Client: A lone phenylalanine sits among the strands of this site, with arginines and other polar residues around it. The target is an acyl-CoA thioesterase domain-containing protein from Henriciella sp., and the binder is an antibody Fv.

Target: MTKDAGLTDSLPDLQIKAPGDAVAKLPEGADESVLSALIIRAMQAHADSLAEARQARTVSVSLDMTGKPFAGGEVSLRSKVDRQTRTIIFMGGELCVQGDVIQKATAIFRLTEAG

Starting Fv: VH: QVQLQESGPGLVKPSETLSLTCTVSGGSILEFGYFWGWIRQPPGKGLEWIGSILIDLFPYYNPSLKSRVTISVDTSKNQFSLKMNSMTAADTAVYYCARIRFGFGFLSGVGFGLYIDYWGQGTLVTVSS VL: QSALTQPPSVSGAPGQRVAISCTGSSAFIGDNYSVHWYQQLPRTAPKLLIYGNDKRPSGVPDRFSGSQSGTSASLVITGLQPEDEADYFCQSEESDDLYLVFGTGTKVTVL

Predicted starting complex, target first:
């Protein structure tokens, strides 16, 4: 019987510095799915910070890879609210490694009442 | 290239319900970045936004029309529809379907905005007995 | 009263410059929202002419330009052509939700 480490054991910790500003350390050999998980988590945390007593539920997320190569090291995750209304947030995000933009994202969150 | 085509009756009797359908070709109604909407124009007059619907099927309606309007989507047919109850002569107009783009300022360098990048050709709906 | 007001008509001779204003309150025009413009040729559907205050879609001639300052936006046509004779509408959105608002429309006549 083998012990399997969960996929969460291989995911870097996301350190939220402020709303829309997060960092993580990327191990050597991490693939693009790790990057996608980080930017989605970062944008969700940013949207959650704006929701107050409500929930920020994902409506849509679009992820684009720039095609630039990347290696392990510190990653920077930045996000910005392009528009917030009473019911919806439009958000953009970028993941950078050593000054290079590796991944871009856009997301839409709906603000719903907590059940 | 995306094209939008309205279909439905050109004549509606007073008090009856208008039903229009917009067929989208050259692109998917599920494509990220767009809302789908209806606008009308009474003959010789200006444009009035009726409503829009987002990909998660959440509608936004003109408050002056909200009580009589329903917008819906049939993703399997790549279509969206307008239903407007209790039609009167004042509702006589050309009805347009539209693709509404939203722009992100963070990544595009353009301030956020909602604008129509494609209009249908329009269909005249006359309300008359 | 419309939330976005335009002059009912403007006119000019071929080659001249015309300007169309679009004015509203800060709820519709200001730093938070872009103004967009549509051209409607006679008996046709409107088409996008300017988006994001001052951006031209591919295929729109550079004699069309847009700007926004304060609670006012402007569409300028230089080198006026006979085919520019049309109705022009500005459009913005309401600040509280995702509602679209059109201006009252301006007829451009080429003399």
């Amino acid at each position: 019987m083998t012990k399997d480490a969960g996929l969460t054991d291989s995911l870097p910790d996301l350190q939220i510095k402020a709303p829309g500003d997060a960092v993580a350390k990327l191990p050597e050999g991490a693939d693009e799915s790790v990057l996608s998980a980080l930017i989605i988590r970062a944008m969700q945390a940013h949207a959650d910070s704006l929701a107050e007593a409500r929930q920020a539920r994902t409506v849509s997320v679009s992820l684009d890879m720039t095609g630039k190569p990347f290696a392990g090291g510190e990653v920077s995750l930045r996000s910005k609210v392009d528009r917030q209304t009473r019911t919806i947030i439009f958000m953009g995000g970028e993941l950078c490694v050593q000054g290079d933009v590796i991944q871009k994202a856009t997301a839409i969150f709906r603000l719903t009442e907590a059940g | 290239q995306v094209q939008l085509q309205e279909s439905g009756p050109g004549l509606v009797k007073p008090s009856e319900t208008l039903s229009l359908t917009c067929t989208v070709s050259g692109g998917s109604i599920l494509e990220f970045g767009y809302f789908w909407g209806w606008i009308r124009q009474p003959p010789g007059k200006g444009l009035e936004w009726i409503g829009s619907i987002l990909i998660d099927l959440f509608p936004y309606y003109n408050p002056s029309l909200k009580s009589r309007v329903t917008i819906s989507v049939d993703t399997s047919k790549n279509q969206f529809s307008l239903k407007m109850n209790s039609m009167t002569a004042a509702d006589t107009a050309v009805y347009y379907c539209a693709r509404i783009r939203f722009g992100f300022g963070f990544l595009s360098g353009v301030g956020f905005g909602l604008y129509i990048d494609y209009w249908g050709q329009g269909t005249l709906v006359t309300v008359s007995s | 009263q419309s939330a976005l007001t335009q002059p009912p008509s403007v006119s000019g001779a071929p080659g001249q410059r015309v300007a169309i204003s679009c004015t509203g309150s800060s709820a519709f025009i200001g730093d938070n929202y872009s103004v967009h413009w549509y051209q409607q040729l006679p008996r046709t559907a409107p088409k996008l002419l300017i988006y994001g205050n001052d951006k031209r879609p591919s295929g729109v001639p550079d004699r069309f330009s847009g700007s926004q300052s304060g609670t006012s936006a402007s569409l300028v046509i230089t080198g006026l052509q006979p085919e520019d004779e049309a109705d022009y509408f500005c459009q913005s959105e309401e600040s509280d939700d995702l509602y679209l608002v059109f201006g009252t429309g301006t007829k451009v006549t080429v003399l």

How does the Fv sit on it?

Consultant: All structures and outcomes here are computed predictions, with no assay behind them. Numbering runs sequentially along each chain; binder residues carry VH or VL, and the others are the target's. That phenylalanine, Phe90, meets VH Phe35, CDR-H3 and VL Leu98. CDR-H2 faces Val59 and Arg110, while CDR-L3 gathers around Arg83.

Client: What does VH L107E do in CDR-H3?

Consultant: The modelled interface improves, and this becomes the working design. The leucine rests against Glu94. The glutamate lies near that like charge but forms a salt bridge with Lys104, which probably outweighs the repulsion. VH Phe32 also gains contact with Val61, although VH Phe112 leaves Arg83 and Phe90.

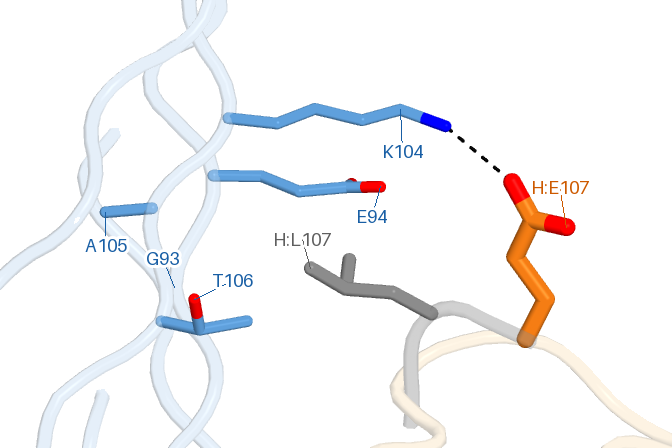
VH L107E near Glu94, Lys104 and Thr106, with the old side chain gray, the new one orange and target residues blue. These views use one predicted model apiece and draw its polar contacts as dashes; the text follows the consensus of the predictions, so the two can differ.

Client: And VL D96K, in CDR-L3?

Consultant: It comes out behind in the prediction. The aspartate only grazes Thr85, and the lysine only grazes Arg83, Thr85 and Arg86. A positive charge near those arginines is plausibly unwelcome. Farther off, VH Leu54 and VH Asp56 lose their contact with Val59.

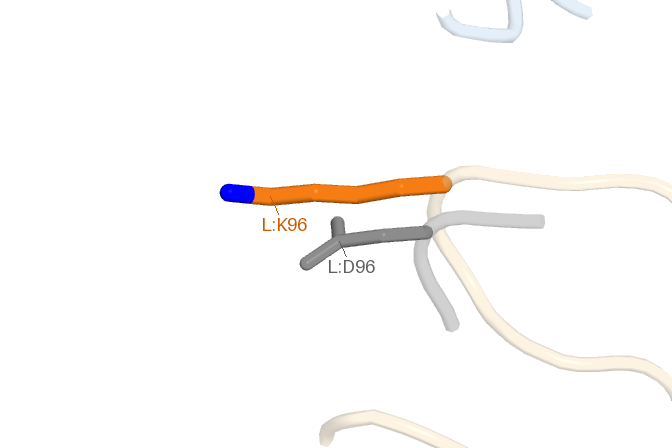
VL D96K, with no target residue near enough to draw.

Client: What about VH D56G, in CDR-H2?

Consultant: The modelled interface deteriorates sharply. The aspartate lies against Val59 and forms a salt bridge with Arg110, whereas glycine merely brushes Val59. VH Leu57 moves against Val59, Ile88 and Arg110, but that nonpolar contact seems a poor substitute for the charge pair.

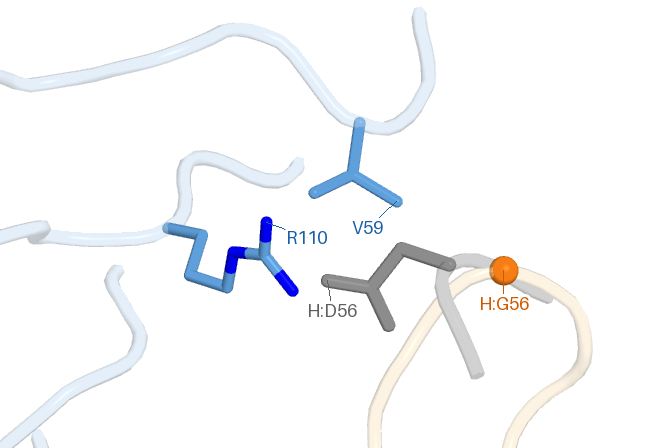
VH D56G beside Val59 and Arg110.

Client: Suppose that position takes VH D56E instead?

Consultant: This design also falls far behind in the prediction. Glutamate keeps the charge yet makes no lasting contact with the target, and VH Phe32 loses Val61 and Ile108. Together with the glycine result, this suggests that the position needs both aspartate's charge and its short reach.

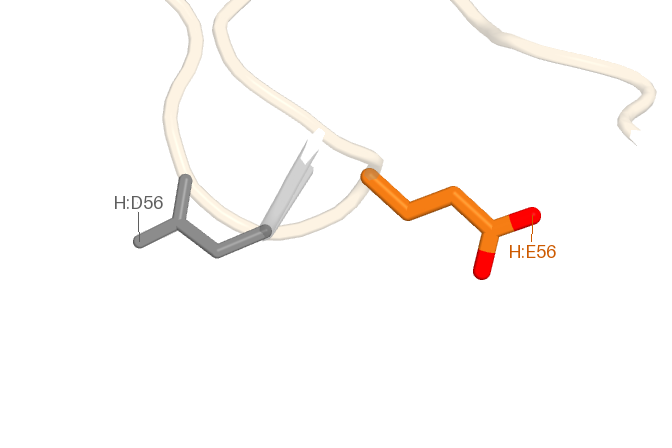
VH D56E, with the old binder overlaid on the new pose and no target residue near enough to draw.

Client: How does VH I55L fare next door?

Consultant: There is a large deterioration in the modelled interface. The isoleucine only skims Val59 and Ser60, and the leucine skims Val59. However, VH Asp56 loses both Val59 and its salt bridge to Arg110, and VH Phe58 leaves Thr87. I infer that isoleucine's branch near the backbone helps shape the loop that positions them.

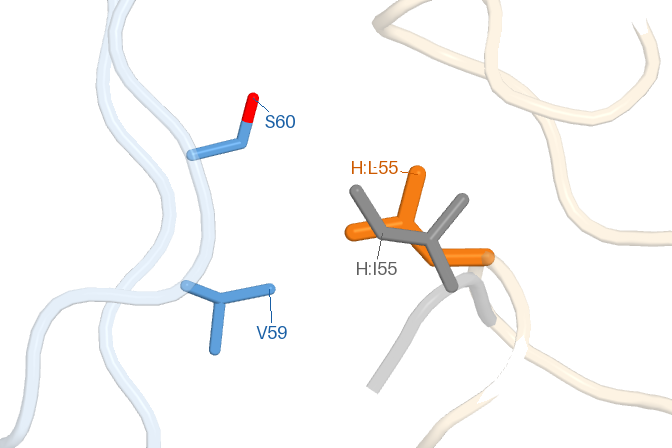
VH I55L beside Val59 and Ser60.

Client: What happens with VH F35Y, in CDR-H1?

Consultant: It comes out far behind in the prediction. Either ring rests against Phe90, but with tyrosine, VH Phe102 loses Asp82 and Arg83, and VH Leu54 loses Val59. The added hydroxyl may be hard to accommodate in this nonpolar spot, though the contacts alone do not account for so large a drop.

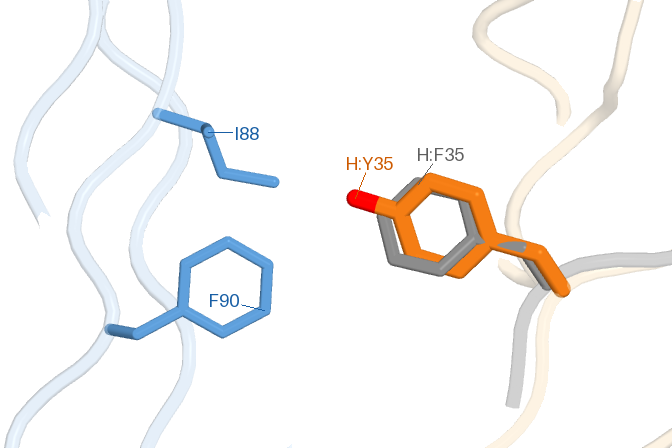
VH F35Y beside Ile88 and Phe90.

Client: And VH F102V/VL E93D together?

Consultant: The pair comes out ahead in the prediction and joins VH L107E in the working design. VH Phe102 touches Asp82, Arg83 and Phe90, while valine keeps just Phe90. VL Asp93 retains the glutamate's salt bridge to Arg83 with less nonpolar contact. VH Phe112 returns to Arg83 and Phe90, perhaps because the shorter side chains leave it room, and VH Glu107 is no longer close to Glu94. Neither mutation can be credited alone.

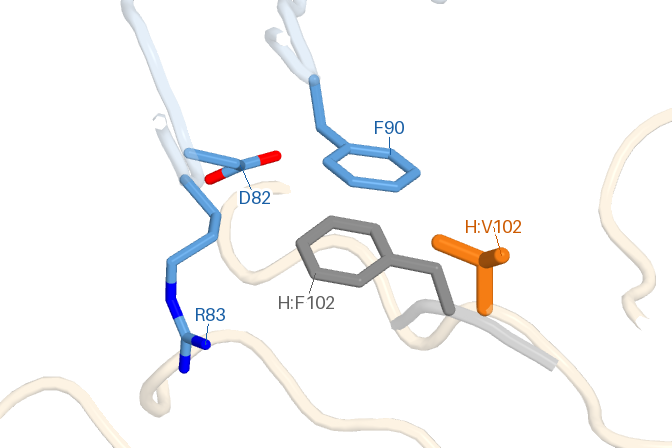
VH F102V beside Asp82, Arg83 and Phe90.

Client: What does VL N32G do in CDR-L1?

Consultant: The modelled interface is essentially unchanged, so the working design keeps its asparagine. Both residues make only glancing contact with Arg83, suggesting that this side chain contributes little.

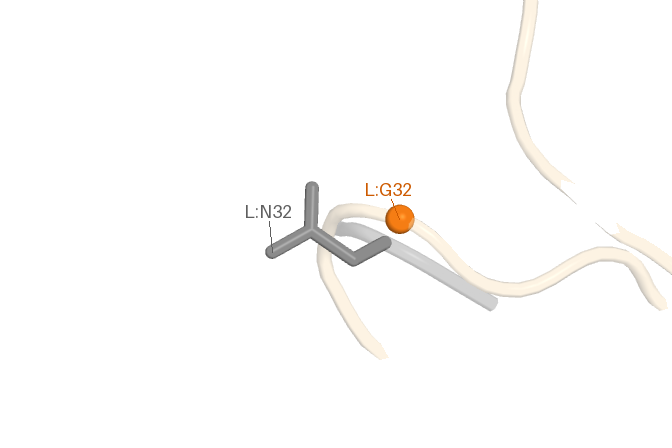
VL N32G, with no target residue near enough to draw.

Client: How about VH G105P, in CDR-H3?

Consultant: It improves the modelled interface and is carried forward. Glycine donates a backbone hydrogen bond to Asp82. Proline has no amide hydrogen to offer and lays its ring against that residue instead. VH Phe32 gains Ala107 and VH Phe106 gains Lys104, although VH Glu107 now sits near the like charge of Asp64. Proline may stiffen the loop in a shape that suits these strands.

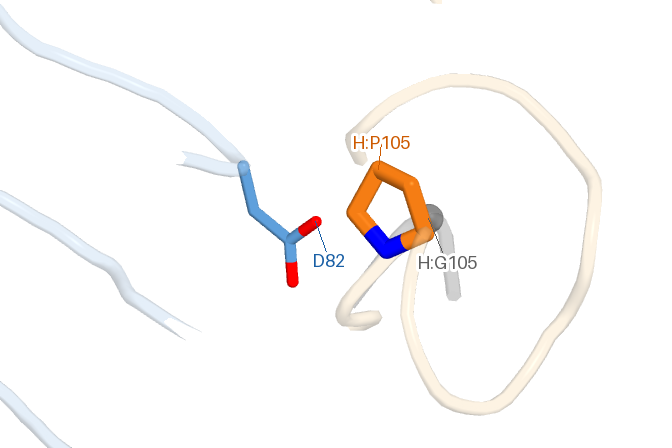
VH G105P beside Asp82.

Client: What comes of VH F106S/VL D93W?

Consultant: The pair finishes about level in the prediction and is not kept. VH Phe106 covers Gly92, Gly93, Glu94 and Lys104. Serine gives that up, but retains the backbone hydrogen bond to Asp82 and adds one through its side chain. VL Trp93 leans on Arg83 in place of the salt bridge, while VL Glu94 loses its backbone hydrogen bond to that arginine. Gains and losses may cancel, but the mutations' separate effects are unknown.

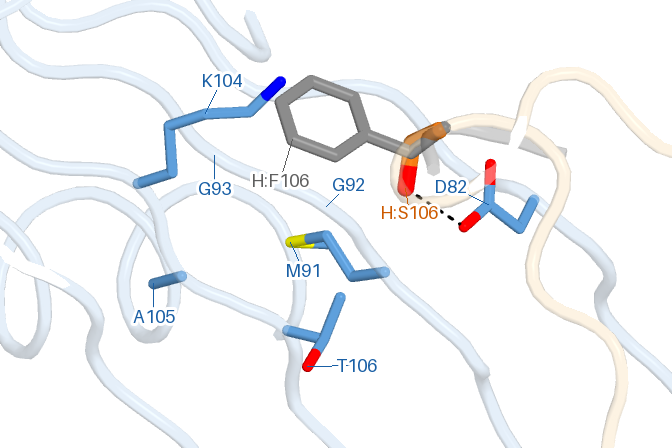
VH F106S near Asp82, Gly92, Gly93 and Lys104.

Client: And VH Y60W, in CDR-H2?

Consultant: The modelled interface deteriorates. The tyrosine hydrogen-bonds to Arg110, while tryptophan finds no consistent partner, and VH Phe58 loses Thr87. Tyrosine's hydroxyl can accept a hydrogen bond from arginine and tryptophan's ring nitrogen cannot, which probably explains the difference.

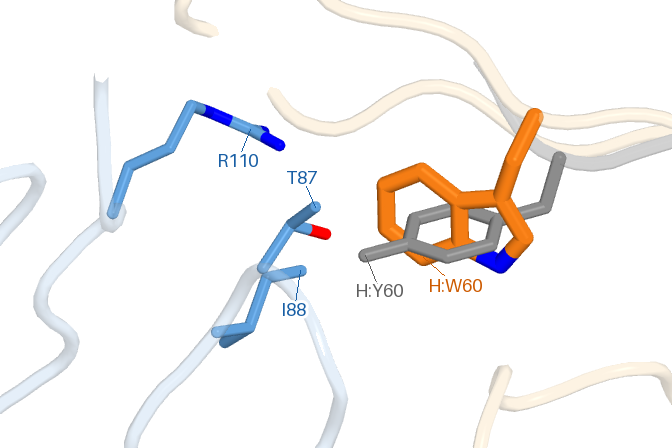
VH Y60W near Thr87, Ile88 and Arg110.

Client: What about VH F58Y in the same loop?

Consultant: The prediction hardly moves, and the working design stays as it is. Both rings lie against Thr87 and Arg110. The ring appears to do the work, with a hydroxyl tolerated in these polar surroundings.

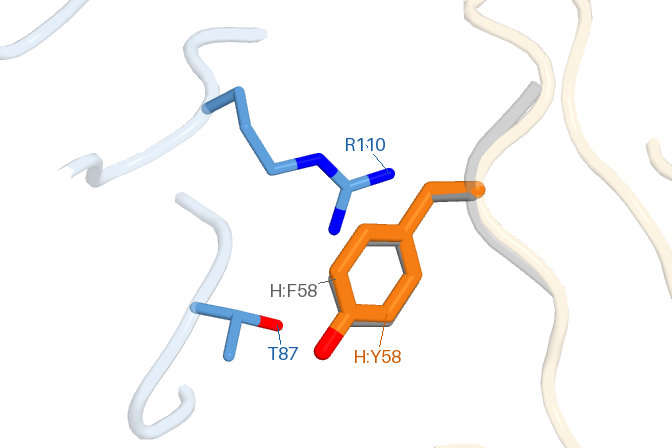
VH F58Y beside Thr87 and Arg110.

Client: How does VH F104L/VL Y33F turn out?

Consultant: That design comes out behind in the prediction. VH Phe104 spans Asp82, Phe90, Thr106 and Ile108, and the smaller leucine no longer reaches Ile108. At VL position 33, either ring only brushes Arg83. The reduced coverage of the strands is a plausible cause, but the VL mutation could also contribute.

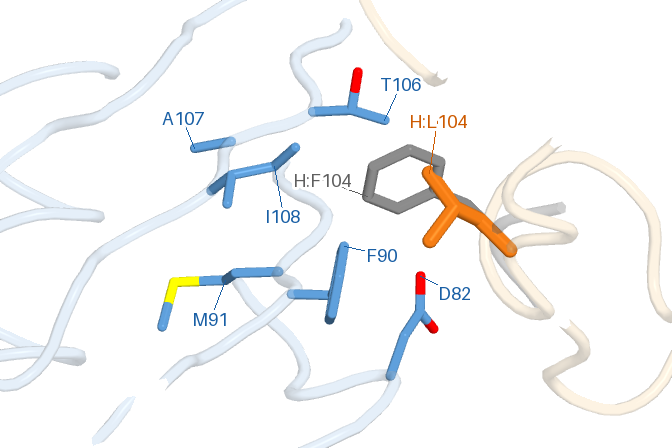
VH F104L near Asp82, Phe90, Thr106 and Ile108.

Client: What does VH Y115P do in CDR-H3?

Consultant: It leaves the modelled interface much the same and is not adopted. Neither residue stays in contact with the target, and the loop apparently accepts proline here.

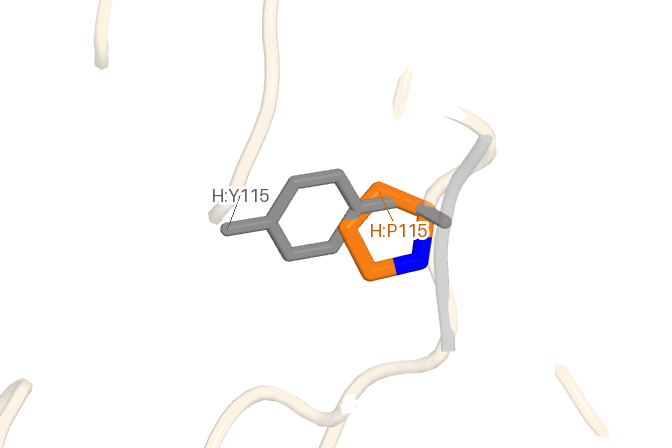
VH Y115P, with no target residue near enough to draw.

Client: And VH F32W, in CDR-H1?

Consultant: The modelled interface deteriorates with tryptophan. The phenylalanine lies across neighbouring strands, touching Ser60, Val61 and Ser62 on one, and Thr106, Ala107 and Ile108 on the other. Tryptophan keeps only Ser60 and Ser62, and both VL Glu94 and VL Ser95 lose their backbone hydrogen bonds to Arg83. The larger ring probably seats poorly and shifts the Fv.

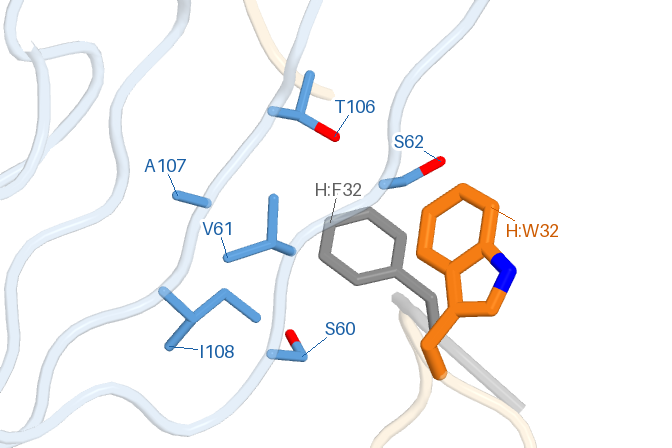
VH F32W beside Ser60, Val61, Ser62, Thr106, Ala107 and Ile108.

Client: What about VL S95T, in CDR-L3?

Consultant: It comes out neither ahead nor behind in the prediction, so serine stays. Both residues hydrogen-bond to Arg83 through the backbone, which is presumably why an extra methyl group matters little.

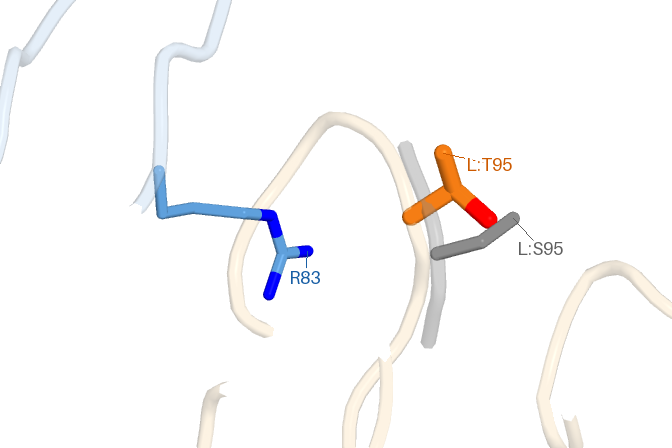
VL S95T beside Arg83.

Client: Which design is best overall?

Consultant: The working design with VH F102V/G105P/L107E and VL E93D. It comes out far ahead of the starting Fv, and its interface is predicted with confidence.

Final Fv: VH: QVQLQESGPGLVKPSETLSLTCTVSGGSILEFGYFWGWIRQPPGKGLEWIGSILIDLFPYYNPSLKSRVTISVDTSKNQFSLKMNSMTAADTAVYYCARIRVGFPFESGVGFGLYIDYWGQGTLVTVSS VL: QSALTQPPSVSGAPGQRVAISCTGSSAFIGDNYSVHWYQQLPRTAPKLLIYGNDKRPSGVPDRFSGSQSGTSASLVITGLQPEDEADYFCQSDESDDLYLVFGTGTKVTVL

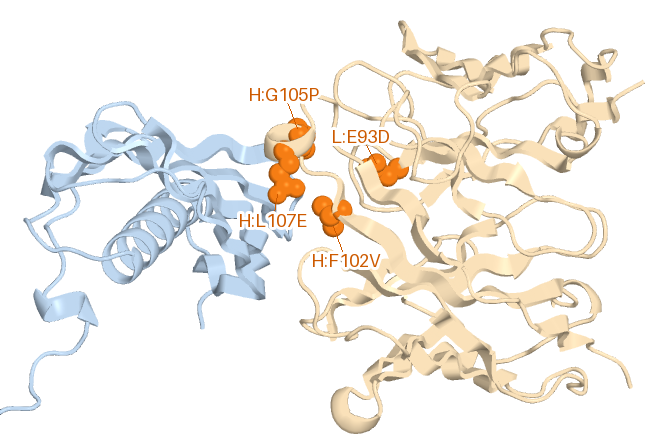
The whole final complex, with the target pale blue, the binder pale orange and the side chains that differ from the start shown as orange spheres.

Client: So what does this target want from a binder?

Consultant: The predictions favor nonpolar cover over the strands, with well-placed polar partners for the arginines. Phe90 is met by VH Phe35, VH Val102, VH Phe104, VH Phe112 and VL Leu98, while VH Phe32 bridges the Ser60 and Ile108 strands. Phenylalanine is preferred to tryptophan at VH 32 and to tyrosine at VH 35, and is the safer choice at VH 104.

Around Arg110, they favor a short acid at VH 56, which also pairs with Arg57 in the final model. They also favor isoleucine beside it at VH 55, either phenylalanine or tyrosine at VH 58, and tyrosine's hydroxyl at VH 60. Arg83 takes backbone hydrogen bonds from CDR-L3 and a salt bridge from VL Asp93, though that bridge may be replaceable.

In CDR-H3, proline at VH 105 suits the surface by Asp82. Glutamate is favored over leucine at VH 107, although in the final model it rests on Thr106 without its earlier salt bridge to Lys104. The predictions argue against a positive charge at VL 96, extra bulk at VH 32, 35 or 60, and changes that pull VH Asp56 away from Arg110.